The nanobody in this study covers part of a helix, the strands next to it and the neighbouring loops of a bacterial YcfA family protein. Predicted structures and interface scores decide every comparison here; no affinity has been measured.

Target sequence: MFLAKYVTLSVTEIPPVQRSGSMKVREVINRLETDGWYLARTKGSHRQFKHPDKTGTVTVSGKPNVDVPIGTLKNIWRQAQLEEE

Starting nanobody: QVQLVESGGGLVQAGGSLRLSCAASGSLSNLIYMGWYRQAPGKQRELVAVIFSDGKTVYADSVEGRSTISSDNAKNTVYLQLSSLKPEDTAVYYCNANLPSPVLPGDTDKYWGQGTQVTVSS

Numbering runs sequentially along each chain rather than following an antibody scheme. At the start, the binder's CDR3 meets target helix residues N30 and E33, its framework lies along target L39 to K43, and its CDR2 reaches target Y38, P52 and D53. The starting design is the first lead, and each mutant is made from and compared with the current lead.

Problem: What does P100R do in the binder's CDR3?

Solution: The mutant is predicted to bind better and becomes the current lead. Proline makes no steady contact, whereas the long arginine hydrogen-bonds to the backbone of target T34, and binder I32 now packs against T34 too. This grip on the helix seems to outweigh losses elsewhere, including the salt bridge from binder E46 to target R41.

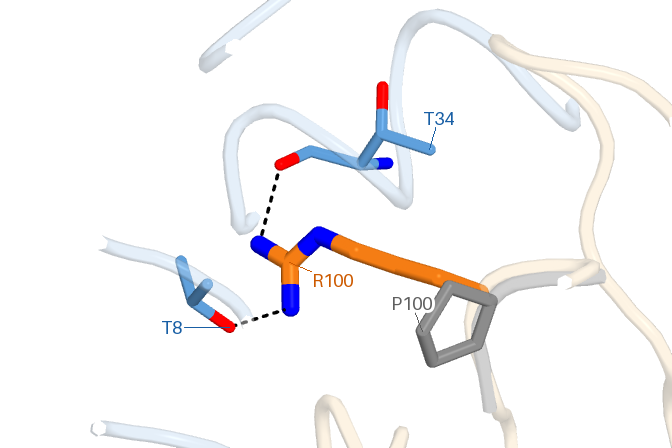
P100R is shown with target T8 and T34, the old side chain in gray, the new in orange and target residues in blue. Each close-up shows one of several predicted models, with close polar atoms joined by dashes; the discussion ignores those that don't recur across predictions.

Problem: How does F52W, a larger ring in CDR2, fare?

Solution: It is predicted to bind worse. Phenylalanine rests against target G36, Y38 and P52; tryptophan keeps Y38 and P52 but leaves G36, and binder I32 loses target T34. The wider ring probably fits this patch less well.

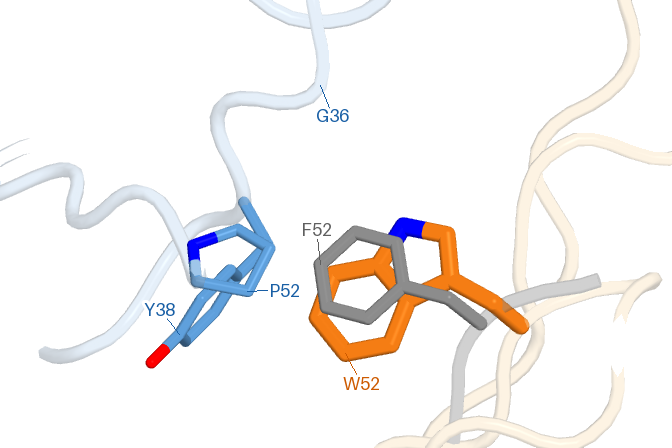
F52W is shown with target G36, Y38 and P52.

Problem: What follows from M34Y in CDR1?

Solution: Weaker binding is predicted. Methionine only grazes target F2, and tyrosine has no steady contact. The pose moves and binder I32 loses target T34, so the effect may be indirect, through the binder's own packing.

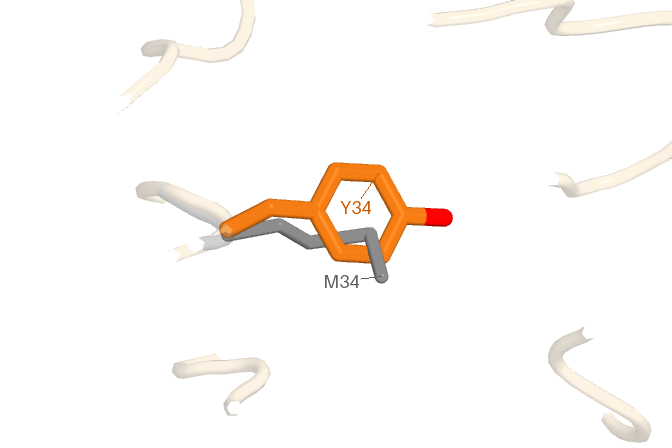
M34Y is shown with no target residue near enough to draw.

Problem: What happens with F52I in CDR2?

Solution: The mutant is predicted to bind more weakly. Isoleucine retains target P52 but loses G36 and Y38. Although hydrophobic, a short branched chain apparently cannot span the surface that the flat ring covers.

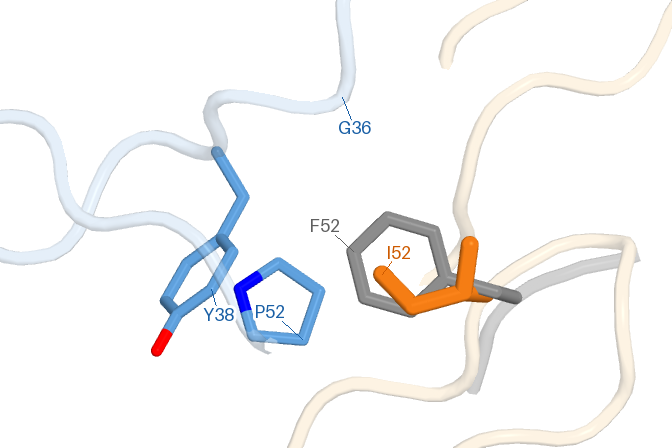
F52I is shown with target G36, Y38 and P52.

Problem: What is the effect of D107Y in CDR3?

Solution: Predicted binding is about the same, and the lead stands. Aspartate forms a salt bridge with target R26 and a hydrogen bond to N30; tyrosine instead packs against and hydrogen-bonds to target E27. The pose shifts and binder Q44 leaves target T42, in what looks like an even trade.

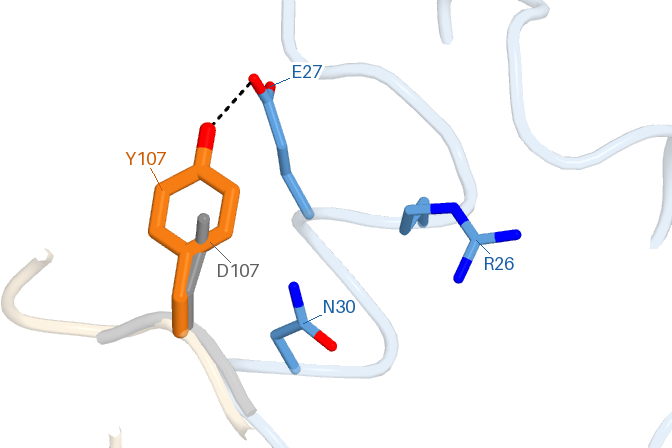
D107Y is shown with target R26, E27 and N30.

Problem: How does G106Y in CDR3 compare?

Solution: It is predicted to bind more tightly and becomes the current lead, keeping R100. Glycine merely brushes target P15, N30, R31 and T34. In an adjusted pose, tyrosine packs against target I14, P16 and R31. A broad ring suits these nonpolar side chains and the long stem of arginine, which may explain the gain.

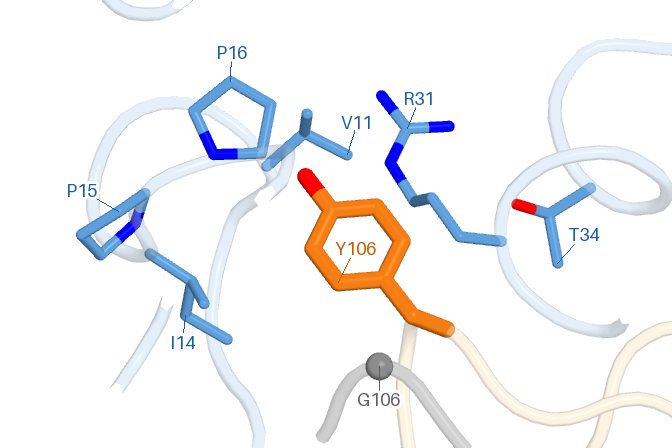
G106Y is shown with target I14, P15, P16, R31 and T34.

Problem: What does P105G do next door in CDR3?

Solution: Predicted binding is far worse. Proline only skims target I14 and T34, and glycine makes no steady contact. Yet the pose moves, separating binder R100 from target T34, binder Y106 from target I14 and binder D107 from target N30. The rigid proline probably holds the loop in shape for its neighbours.

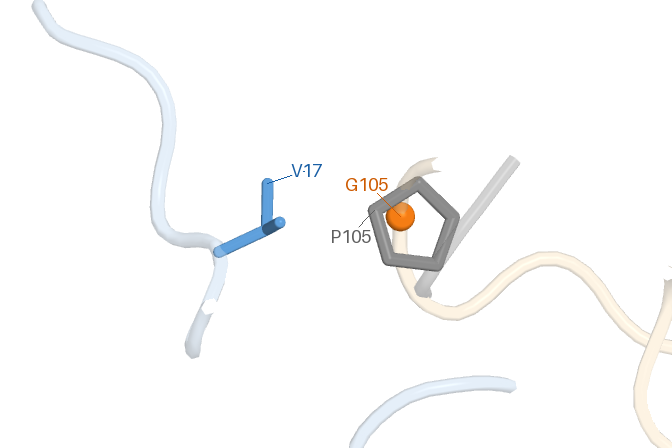
P105G is shown with target V17.

Problem: What comes of pairing F52L in CDR2 with Y106V in CDR3?

Solution: The pair is predicted to bind much more weakly. Leucine keeps only target P52, giving up G36 and Y38. Valine trades target I14, P16 and R31 for P15 and a backbone hydrogen bond to T34, while binder R100 loses its bond to T34. Both rings go at once, so neither change can take the blame alone.

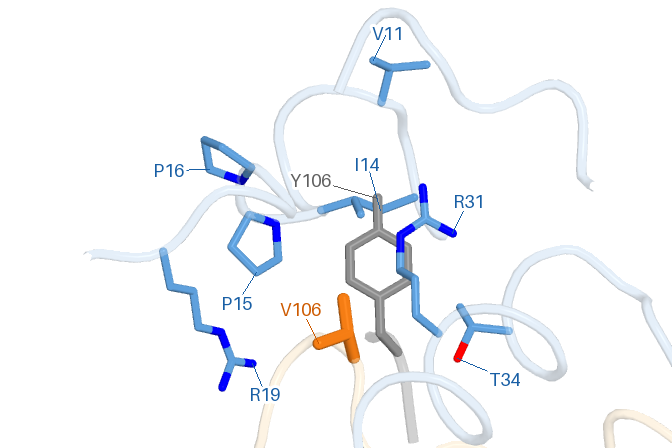
Y106V is shown with target I14, P15, P16, R31 and T34.

Problem: How does Y106L fare by itself?

Solution: It is predicted to bind worse. Leucine still touches target R31 but not I14 or P16, suggesting that it lacks the ring's reach. The shifted pose adds hydrogen bonds from binder Y33 to target E33 and between the backbones of binder L47 and target A40, evidently without compensating.

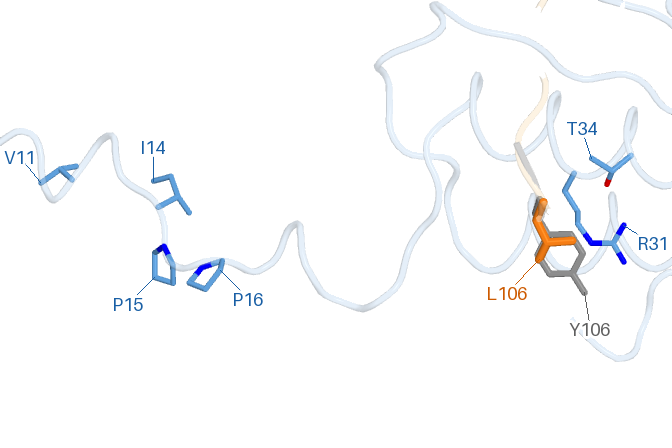
Y106L is shown with target I14, P16 and R31.

Problem: What do Y106W and T108Y do together in CDR3?

Solution: The prediction is for weaker binding. In a changed pose, tryptophan leaves the old tyrosine site, packing on target E27 and making a backbone hydrogen bond to R26. Y108 touches target N30 but lacks threonine's hydrogen bonds to N30 and E33. Binder R100, D107 and K110 also lose bonds to the helix. Either bulky substitution could be responsible.

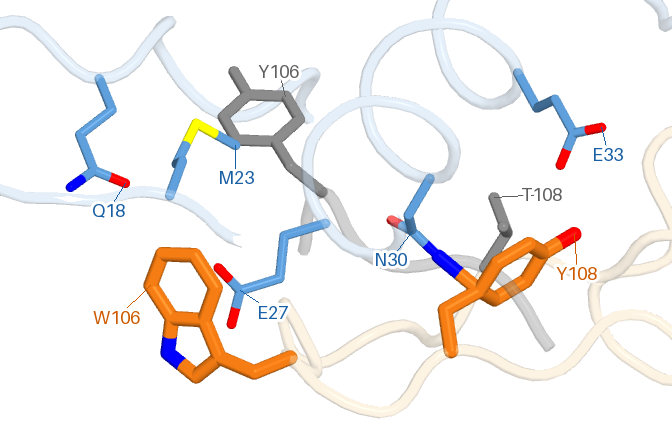
Y106W and T108Y are shown with target E27, N30 and E33.

Problem: What about F52Y in CDR2 combined with Y106V?

Solution: This mutant is predicted to bind worse. The pose shifts, and Y52 hydrogen-bonds to the backbone of target G36 and packs on G36 and P52, but loses Y38. Valine touches only target P15. The drop is smaller than with F52L and the same valine, suggesting that position 52 tolerates tyrosine better than leucine.

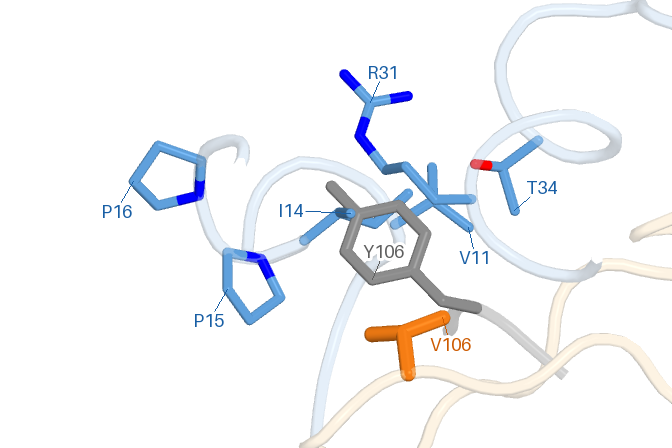
Y106V is shown with target I14, P15, P16 and R31.

Problem: How does K56M in CDR2 affect the complex?

Solution: Much weaker binding is predicted. Lysine packs against target D53 and forms a salt bridge with it; uncharged methionine rests on target P52 instead. The pose moves and binder Y106 loses target I14. The charge pair likely anchors this edge of the interface.

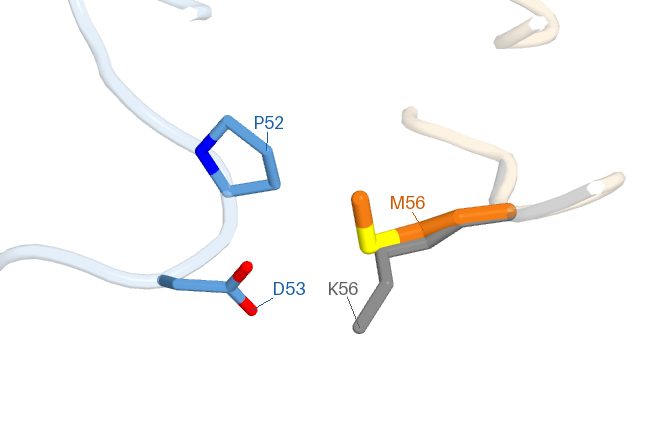
K56M is shown with target P52 and D53.

Problem: What happens when CDR3 receives R100P and V103T?

Solution: The mutant is predicted to bind far worse and has no reliable pose. In the lead, arginine packs on target T34 and bonds to its backbone, while V103 has no steady contact. Losing arginine may contribute, but the starting design finds a pose with proline here, so the reversal is an incomplete explanation.

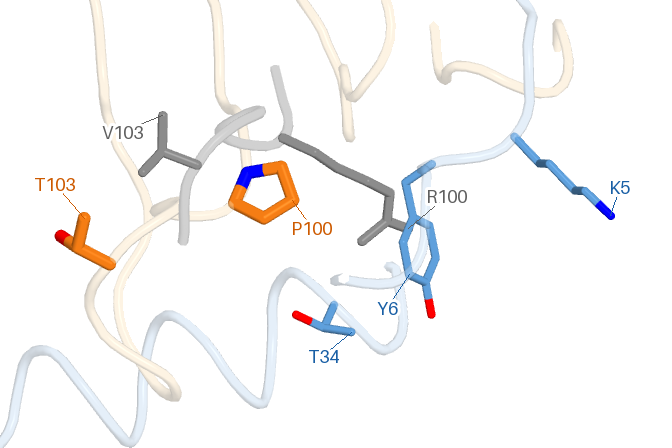
R100P and V103T are shown with target K5, Y6 and T34.

Problem: What is the result of F52G in CDR2?

Solution: Predicted binding falls sharply, and the complex cannot be placed with confidence. Glycine has no side chain to cover target G36, Y38 and P52, which suggests that the phenylalanine helps seat the whole binder.

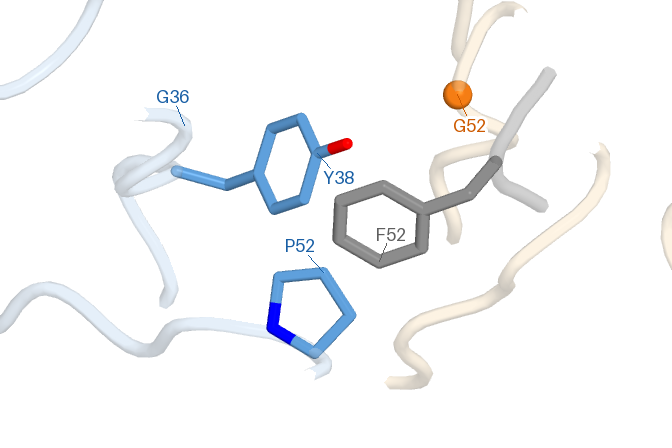
F52G is shown with target G36, Y38 and P52.

Problem: How does D107W in CDR3 compare?

Solution: It is predicted to bind about as well, so the lead is unchanged. Tryptophan exchanges aspartate's hydrogen bond to target N30 for packing on R26, E27 and N30. Binder T108 gains a backbone hydrogen bond to target N30 while binder Y106 loses target I14, and the effects seem to cancel.

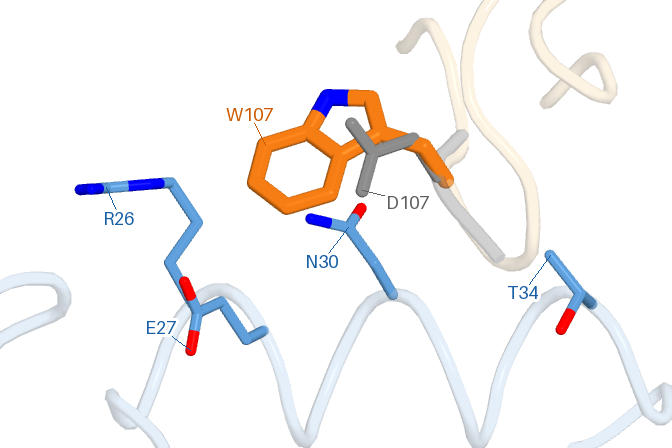
D107W is shown with target R26, E27, N30 and T34.

Problem: What does T108I do in CDR3?

Solution: It is predicted to bind far more weakly. Isoleucine packs on target N30 and E33 but has no hydroxyl to hydrogen-bond to them as threonine does. The pose shifts, breaking the bonds from binder R100 to target T34 and from binder K110 to target N30. This polar helix face appears to need a polar partner here.

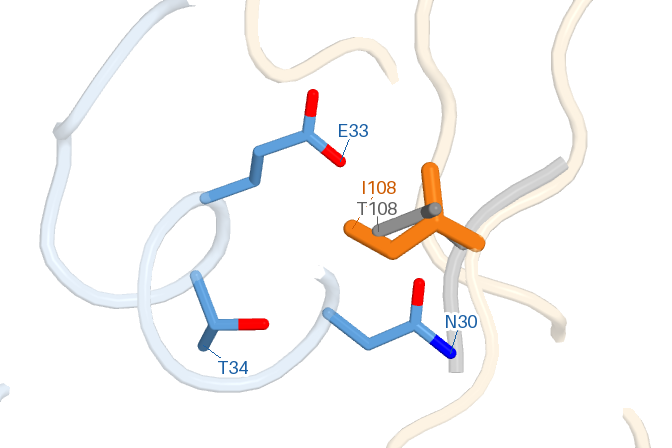
T108I is shown with target N30, E33 and T34.

Problem: How do V58A in CDR2 and N98V in CDR3 fare together?

Solution: The mutant is predicted to bind better, and both changes enter the current lead. Alanine still packs on target Y38. Asparagine hardly reaches target E33, whereas valine packs against it, as binder K110 now does; binder Y106 loses target I14. Closer packing around E33 may help, but neither change is tested alone.

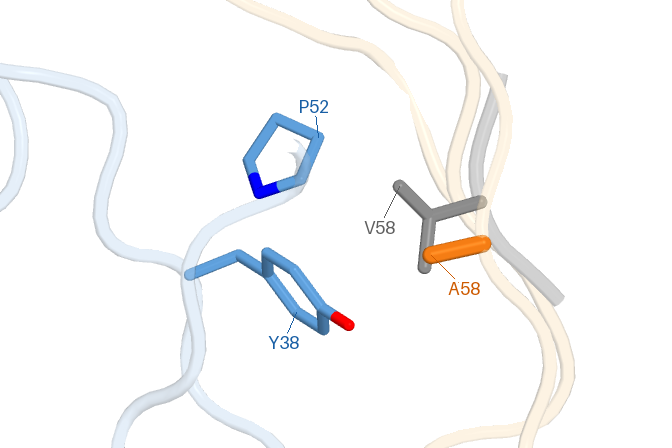
V58A is shown with target Y38 and P52.

Problem: What does D107Y do in this new background?

Solution: Predicted binding is essentially unchanged, and aspartate stays. As the pose shifts, the hydrogen bond to target N30 gives way to packing and a hydrogen bond with target E27. The position seems to accept either partner.

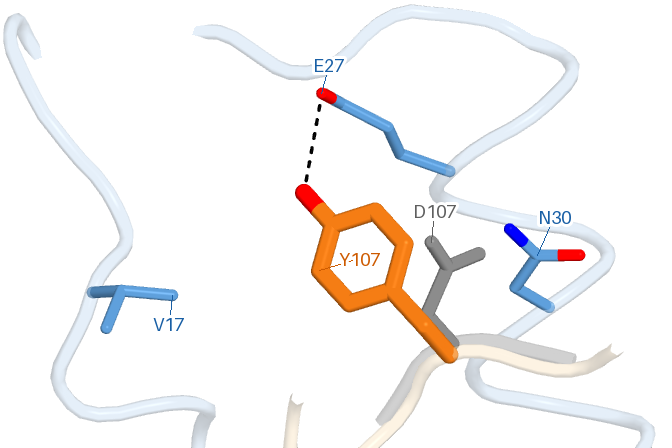
D107Y is shown with target V17, E27 and N30.

Problem: What follows from V98Y in CDR3?

Solution: The mutant is predicted to bind worse. Tyrosine touches target E33 as valine does, but the pose moves, and packing is lost between binder T108 and target N30 and between binder K110 and target E33. The ring probably crowds these neighbours.

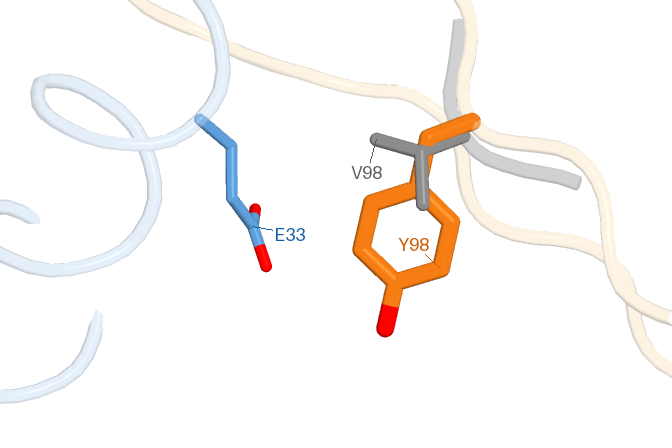
V98Y is shown with target E33.

The best design overall carries V58A, N98V, P100R and G106Y. It is predicted to bind far better than the start, with a confidently modelled interface.

Final nanobody: QVQLVESGGGLVQAGGSLRLSCAASGSLSNLIYMGWYRQAPGKQRELVAVIFSDGKTAYADSVEGRSTISSDNAKNTVYLQLSSLKPEDTAVYYCNAVLRSPVLPYDTDKYWGQGTQVTVSS

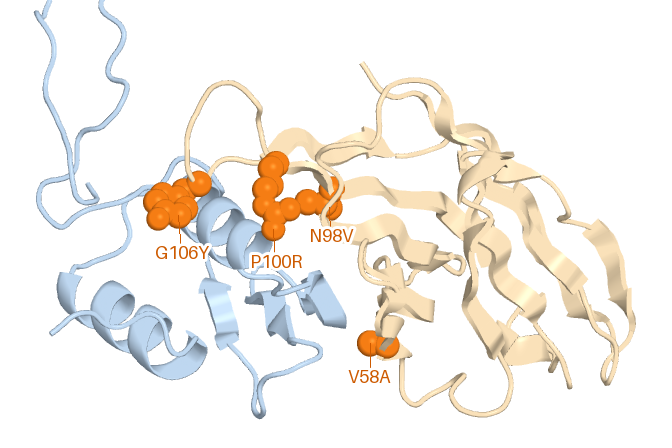
The final complex is shown with the target in pale blue, the binder in pale orange and the changed side chains as orange spheres.

Against this target, the predictions favor a phenylalanine at binder position 52, spread over target G36, Y38 and P52, and a positive charge at 56 facing target D53. Binder Y33, L47, V50 and A58 surround target Y38, while binder Y37 and Q44 follow the strand from target L39 toward G44.

On the helix, they favor a small hydroxyl-bearing residue at binder 108 and lysine at 110 for target N30 and E33, with compact valine at 98. Tyrosine at binder 106 lies against target R31, and proline at 105 probably shapes the loop. Arginine at binder 100 is favored too, although its bond to target T34 is not a steady feature of the final model. Binder position 107 accepts aspartate, tyrosine or tryptophan about equally.

The predictions argue against smaller or wider side chains at binder 52, leucine at 106, glycine at 105, tyrosine at 34 or 98, and nonpolar replacements at 56 or 108.